User: My target is a DUF1566 domain-containing protein from a Xanthomonadales bacterium, possibly just one domain of it: MTLSIRNLRFAPALALLAASGWVCAQSSEPRFQDYNDGTVKDNQTGLTWAAEDNGNDIDWPKAQQYCQSKGAGWRLPNVNELLRLYNTEPDDTQECVGLLTCKITPKIKVSGLTMWSAEQNTSSEAWYVYFNDGQQYAYSVSSTQGKRALCVK

My starting binder is a nanobody: QVQLQESGGGLVQAGGSLRLSCAASERISSFFAMGWFRQGPGKEREFAAAIILNTGNTYYADSVKGRFTISRDNDKNTVYLQMNSLKPDDTAVYYCAATDKKDPPAAVYESGMDYWGQGTQVTVSS

The two are predicted to dock like this:
């Protein structure tokens, strides 16, 4: 009790941040905010992500329909929007397929390595991002294996 | 007809090393990717390592990362798995596999592989 909870050298710093937070709360927010309503806000880009992918293998046309069915403004991301999610913070990892790791915030739950983008490479191929290595690849729009829809608005 | 033949399995003490080889009946450069899967006692067959043959990019299961290294020798039509710091949990039948699917995710799923070897037993004693 003689202990120094009072001065909490950190408490003055925390209090200053809290006071700044009341006045400048927006500037101190984390990169990703989980609103616990099925969405996650990326405060750096202003985009709102679904908190989960679609959970199952899906081809490119159905991935587009899946995101559109979530409501007005929901869509597949473009490639750059997906790449902006890759490896953005320390410990920004989760197990996504078997024994493999995806480098994406755990606040956005993924069940596969590969997220379709809205962009086509050709009439028969679309781009995706592979969240184990952070690279973009193009493959048949009819491919389903390991492919997921992660929606954004 | 593509054939894959594993070799180099055996009994080794914990902390030891083994190198597995997988010889292909065709030039390995004709495949998109090759890799290794393993099946431990009472377990499902699981991904261990893969290499994309035109780029050399490699992928590893978290359980073997840092201890196992996949490599290739195009002239010998062979892919290798160097296994270091072996643990009893590494005891398994190790299968070589290859895929023609030009899609990197296919190399890490059992169902993405088009060709399989017969397997070689690795036993790590405590």
């Amino acid at each position: 009790m003689t202990l120094s909870i009072r001065n909490l050298r950190f408490a003055p710093a925390l209090a200053l941040l809290a006071a700044s937070g009341w006045v400048c709360a927006q500037s101190s927010e984390p990169r990703f905010q989980d609103y616990n309503d099925g969405t996650v806000k990326d405060n750096q880009t202003g985009l709102t992500w679904a908190a989960e992918d679609n959970g199952n293998d899906i081809d490119w046309p159905k991935a587009q329909q899946y995101c559109q069915s979530k409501g007005a403004g929901w869509r597949l991301p473009n490639v750059n929007e997906l790449l902006r999610l890759y490896n953005t913070e320390p410990d920004d990892t989760q197990e996504c397929v078997g024994l493999l790791t995806c480098k994406i915030t755990p606040k956005i739950k993924v069940s596969g390595l590969t997220m379709w983008s809205a962009e086509q490479n050709t009439s028969s191929e679309a781009w995706y991002v592979y969240f184990n290595d952070g690279q973009q690849y193009a493959y048949s729009v009819s491919s389903t294996q390991g492919k997921r829809a992660l929606c954004v608005k | 007809q593509v054939q894959l033949q594993e070799s180099g399995g055996g009994l080794v003490q914990a902390g030891g090393s083994l190198r597995l080889s997988c010889a292909a009946s065709e030039r390995i450069s004709s495949f998109f990717a090759m890799g290794w899967f393993r099946q431990g006692p009472g377990k499902e067959r699981e991904f261990a390592a893969a290499i994309i043959l035109n780029t050399g990019n490699t992928y590893y299961a978290d359980s073997v990362k840092g201890r196992f290294t996949i490599s290739r020798d195009n002239d010998k039509n062979t892919v290798y798995l160097q296994m270091n710091s072996l643990k009893p949990d590494d005891t398994a039948v190790y299968y070589c596999a290859a895929t023609d699917k030009k899609d990197p995710p296919a190399a890490v799923y059992e169902s993405g592989m088009d060709y399989w070897g017969q397997g070689t037993q690795v036993t790590v004693s405590s």

What is the site like?

Reply: It lies mostly on strands, with target tyrosines Y128, Y130, Y137 and Y139, nonpolar L100 and L113, and polar loop residues including D133, Q145 and K147. The nanobody, numbered sequentially along its chain, meets it through CDR3, with help from CDR2 and the framework. All structures and binding outcomes here are computed, not measured.

User: What is the expected affinity change for K101->P with D103->N?

Reply: A predicted decrease. In CDR3, K101 only grazes target Y139, while D103 packs against that ring, hydrogen-bonds to target Y128 and forms a salt bridge with target K147. The variant has no reliable pose. Losing the acid may matter, but neither mutation is isolated.

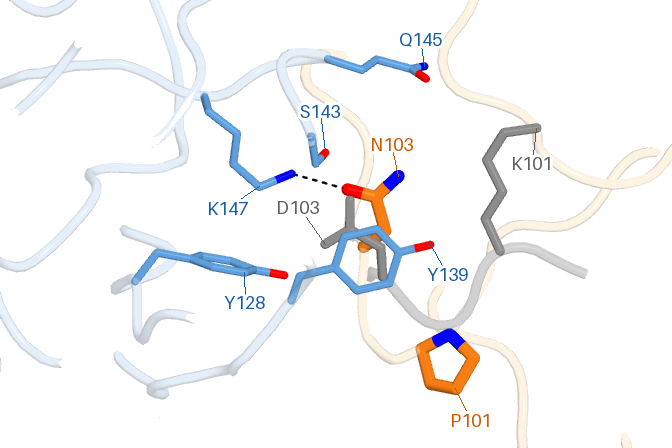
K101->P and D103->N near target Y128, Y139 and K147, with old side chains gray, new ones orange and target residues blue. These views use one predicted model apiece and draw its polar contacts as dashes; the text counts only contacts that most of the models share.

User: If the binder carried P105->Q and V108->F, would binding get stronger?

Reply: No, it is predicted to weaken. CDR3's P105 rests against target Y130 and Y128, and V108 against target L100. The variant cannot be placed confidently; added polarity or bulk may disturb this packing.

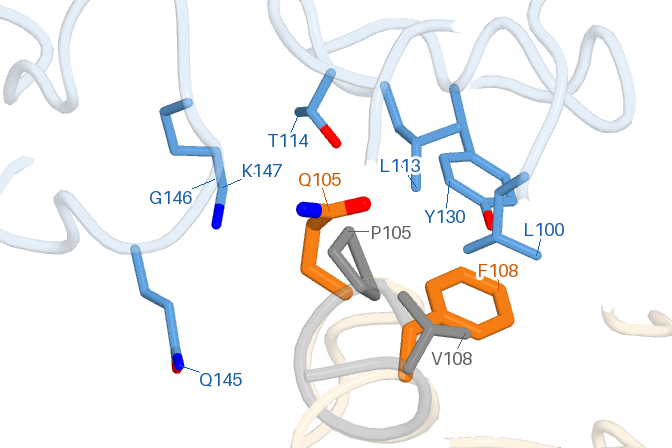
P105->Q and V108->F beside target L100, L113 and Y130.

User: Is P105->L predicted to be the better binder?

Reply: Yes, predicted better, and it becomes the running best. Leucine keeps proline's contacts, reaches target Y137 and adds a backbone hydrogen bond to target Y128. Its nonpolar reach and backbone NH, which proline lacks, plausibly outweigh some contacts lost elsewhere.

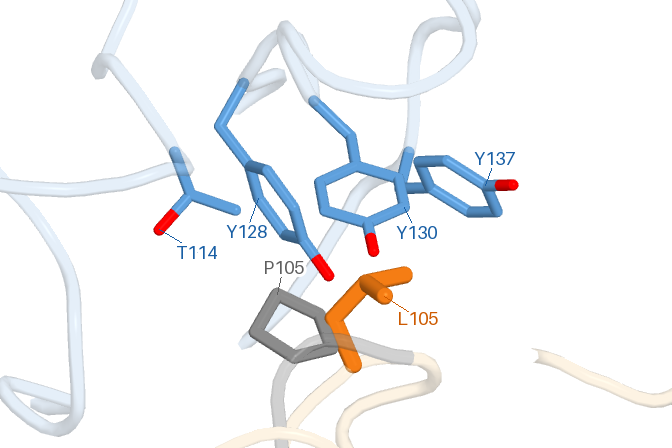
P105->L among target Y128, Y130 and Y137.

User: Does Y59->K with K102->T tend to improve or spoil binding?

Reply: It tends to improve predicted binding, so both carry forward. In CDR2, Y59 hardly engages the target, whereas lysine forms a salt bridge with target D133, lies against Y130 and hydrogen-bonds to Y137. CDR3 position 102 loses its backbone hydrogen bond to target Y139. The new charge pair is a possible explanation, though the mutations come together.

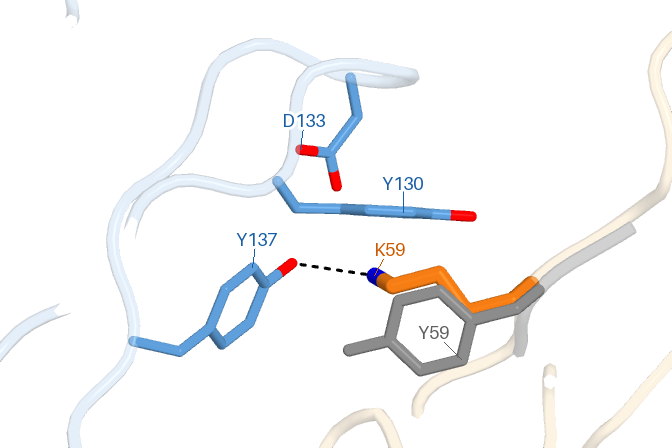
Y59->K beside target Y130, D133 and Y137.

User: Say what D103->K with Y109->F does to the interaction.

Reply: It greatly loosens the predicted interaction, leaving no dependable pose. Lysine puts a positive charge where aspartate paired with target K147. In CDR3, phenylalanine lacks the hydroxyl of Y109, which hydrogen-bonds to target T114 and the G146 backbone. Either change could hurt.

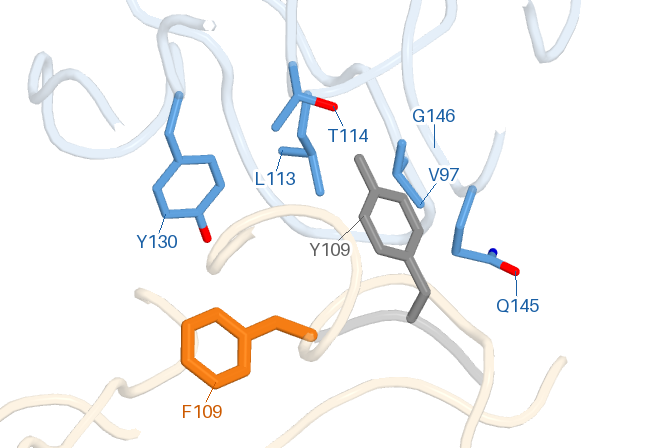
Y109->F laid onto the earlier pose, near target L113, T114 and G146.

User: Could G112->S give the binder a tighter hold?

Reply: No, the modelled hold stays similar, and the running best is unchanged. Either residue at this CDR3 position just brushes target Q145, although binder S111 loses its hydrogen bond to that glutamine.

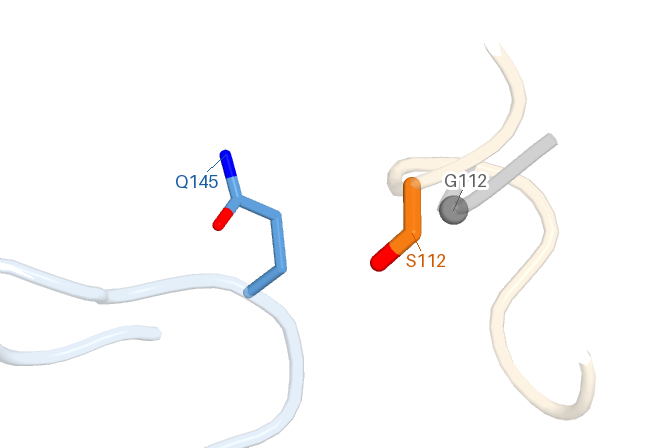
G112->S beside target Q145.

User: What affinity change is expected for D103->E with G112->R?

Reply: A large predicted decrease, without a trustworthy pose. Glutamate keeps the charge but may be too long for aspartate's bonds to target Y128 and K147. Alternatively, arginine may crowd target Q145, which glycine scarcely meets.

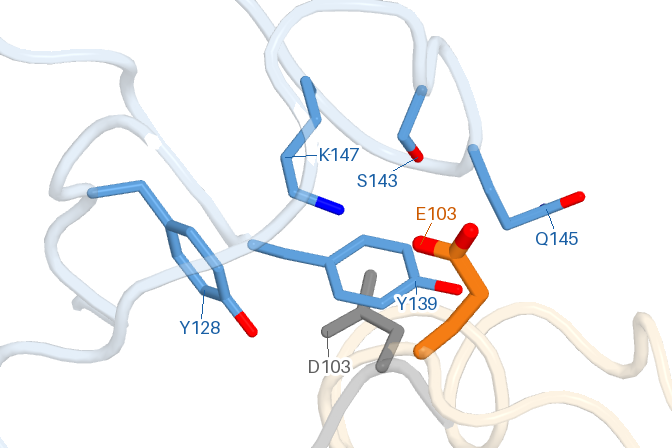
D103->E laid onto the earlier pose, near target Y128, Y139 and K147.

User: With L105->I and G112->S, would binding get stronger?

Reply: Yes, much stronger in the prediction, making this the running best. Isoleucine keeps leucine's contacts with target Y128 and Y130 and trades target Y137 for T114. S112 now hydrogen-bonds to target Q145, and binder N57 to target Q135 and Y137, while Y109 loses hydrogen bonds. Since G112->S alone changes little, isoleucine's branching near the backbone probably matters, perhaps in concert with serine.

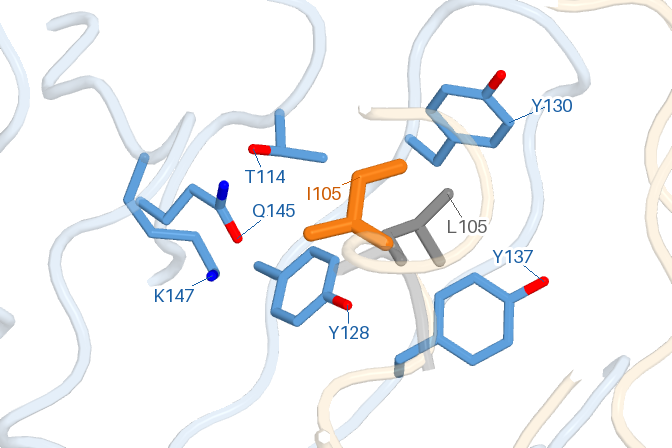
L105->I among target T114, Y128, Y130 and Y137.

User: Is the D103->S, P104->S variant predicted to bind better?

Reply: No, predicted far worse, with no convincing placement. D103 now engages target Y128, Y139, S143 and K147, while its CDR3 neighbor P104 leans on target Y137. Two serines remove both a charge and a rigid ring, which may unsettle the loop.

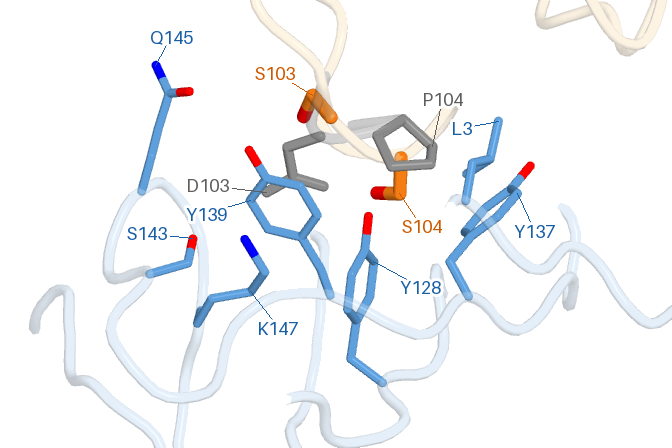
D103->S and P104->S laid onto the earlier pose, near target Y128, Y137 and K147.

User: Does S112->D tend to improve or spoil binding?

Reply: It tends to spoil predicted binding. Serine's hydrogen bond to target Q145 gives way to a glancing contact, and bonds from N57 to target Q135 and D103 to target S143 disappear. A neutral hydroxyl seems to suit this spot better than a carboxylate.

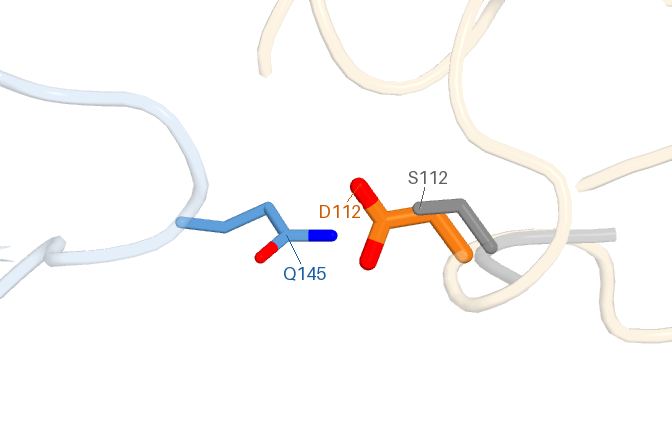
S112->D beside target Q145.

User: Say what P104->W does to the interaction.

Reply: It loosens the modelled interaction sharply. Tryptophan keeps proline's contact with target Y137 and adds Y128 and Y130, but I105 loses its backbone bond to target Y128 and N57 loses its hydrogen bonds. The large ring apparently gains contacts at other residues' expense.

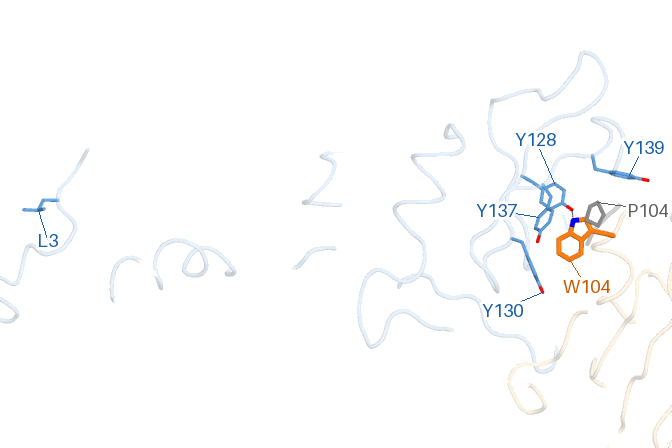
P104->W among target Y128, Y130 and Y137.

User: Could Y109->S give a tighter hold?

Reply: No, a far looser hold is predicted. Tyrosine lies against target L113 and Q145, a surface serine is probably too short to cover. The variant's pose is too uncertain to show new contacts.

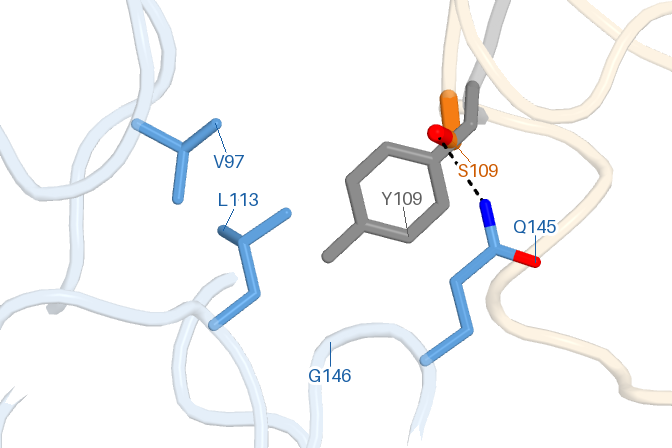
Y109->S near target V97, L113 and Q145.

User: What is the expected affinity change for N54->V with K59->R?

Reply: A predicted decrease. CDR2 position 54 makes no lasting contact either way. In the running best, K59 engages target Y137; arginine keeps that hydrogen bond, reaches target Y130 and pairs with target D133. However, binder N57 and T102 lose hydrogen bonds, which may outweigh the salt bridge.

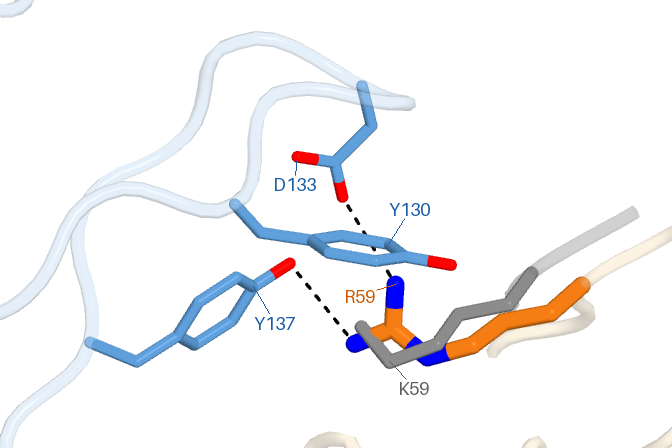
K59->R beside target Y130, D133 and Y137.

User: If the binder carried T55->N and I105->T, would binding strengthen?

Reply: No, it is expected to weaken. Neither residue at CDR2 position 55 contacts the target consistently. T105 keeps isoleucine's packing partners and adds target Y137, but N57's hydrogen bonds and D103's backbone bond to target Y139 vanish. A smaller, more polar side chain may suit these aromatic surroundings less well.

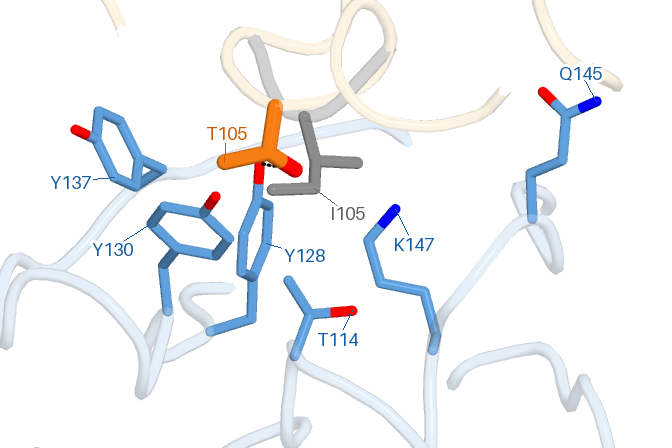
I105->T among target T114, Y128, Y130 and Y137.

User: Is A106->Q with V108->L predicted to be the better binder?

Reply: No, predicted far worse. In CDR3, Q106 hydrogen-bonds to target Q145, which alanine only skims, and position 108 shifts from target L100 to Y130. Leaving target L100 may cost something, but the contacts do not explain so large a drop.

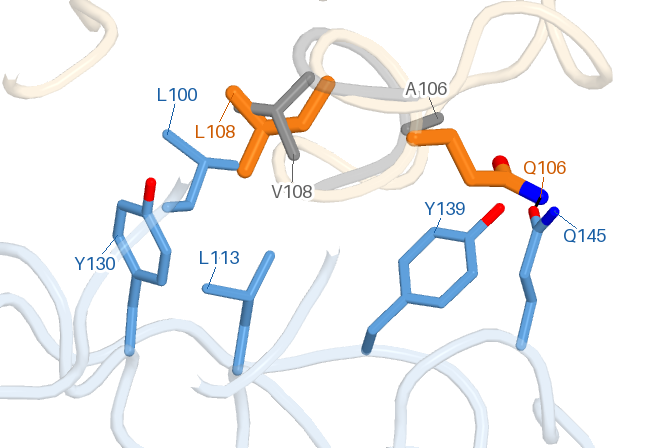
A106->Q and V108->L near target L100, Y130 and Q145.

User: Does N54->F with S112->D tend to improve or spoil binding?

Reply: It tends to spoil computed binding. Position 54 still finds no stable partner. Aspartate touches target Q145 without serine's hydrogen bond, and N57 loses its bond to target Q135, much as with S112->D alone.

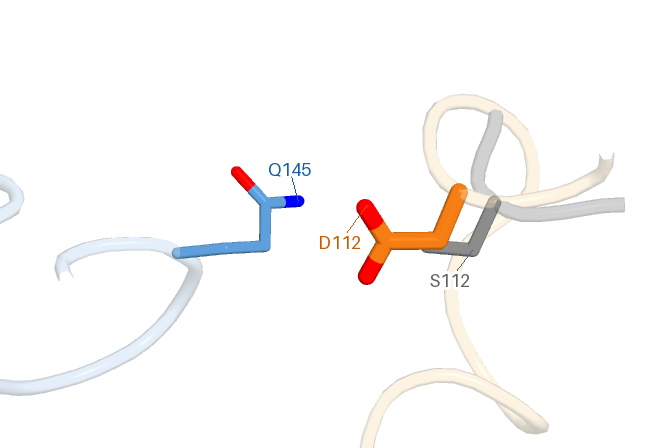
S112->D next to target Q145.

User: Say what V108->F with S111->Y does to the interaction.

Reply: It greatly loosens the predicted interaction, and no reliable pose emerges. V108 sits against target L100, while CDR3's S111 lightly meets target Q145. There may be too little room for one or both aromatic rings.

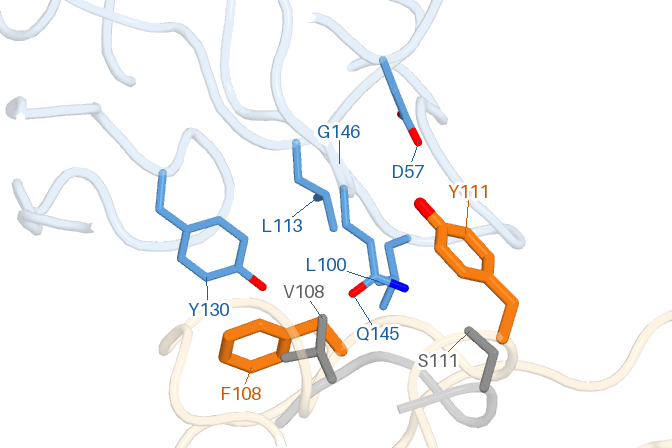
V108->F and S111->Y near target L100, L113 and Q145.

User: Could I105->P give a tighter hold?

Reply: No, the predicted hold is far looser, with the pose unresolved. Isoleucine fits against target T114, Y128 and Y130, and its backbone bonds to Y128. Restoring proline removes the backbone NH and reshapes the side chain, probably disturbing both interactions.

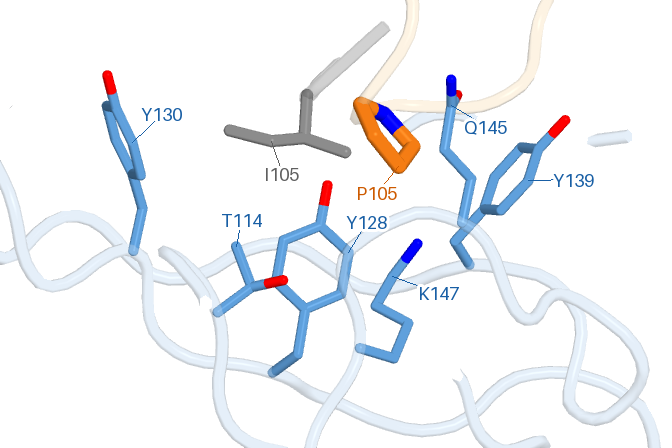
I105->P laid onto the earlier pose, near target T114, Y128 and Y130.

User: Which design is best overall?

Reply: The one carrying Y59->K, K102->T, P105->I and G112->S. It is predicted to bind far better than the start, with a confidently modelled interface.

Its sequence is: QVQLQESGGGLVQAGGSLRLSCAASERISSFFAMGWFRQGPGKEREFAAAIILNTGNTKYADSVKGRFTISRDNDKNTVYLQMNSLKPDDTAVYYCAATDKTDPIAAVYESSMDYWGQGTQVTVSS

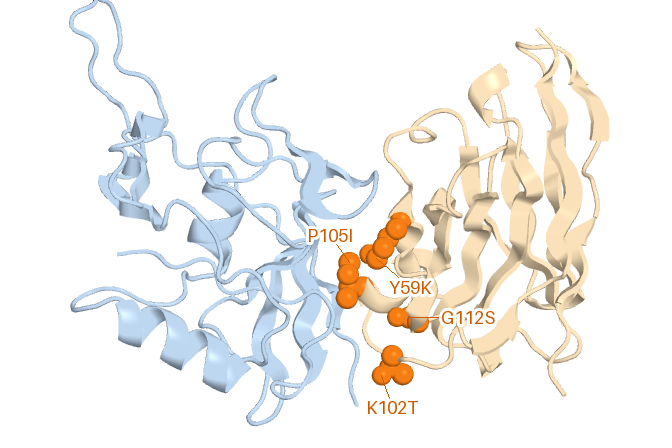
The whole final complex, with the target pale blue, the binder pale orange and side chains that differ from the start as orange spheres.

User: What does this target want from a binder?

Reply: The predictions favor a CDR3 fitted closely to the target's tyrosines. That means a short acid, D103, pairing with target K147; compact P104 against target Y137; and nonpolar, branched I105 against target Y128 and Y130, its backbone free to hydrogen-bond. Modestly sized V108 covers target L100, and aromatic Y109 covers target L113.

Around that core, they favor polar partners: N57 and K59 for target Y137, T102 for target Y139, and neutral S112 for target Q145. In the framework, F47 meets target L100, and D62 bonds to target T101 and N132.

They disfavor tryptophan at 104, proline at 105, serine at 109 and aspartate at 112. Replacing D103, making 105 polar or enlarging V108 also looks unfavorable, though that evidence comes only from paired mutations.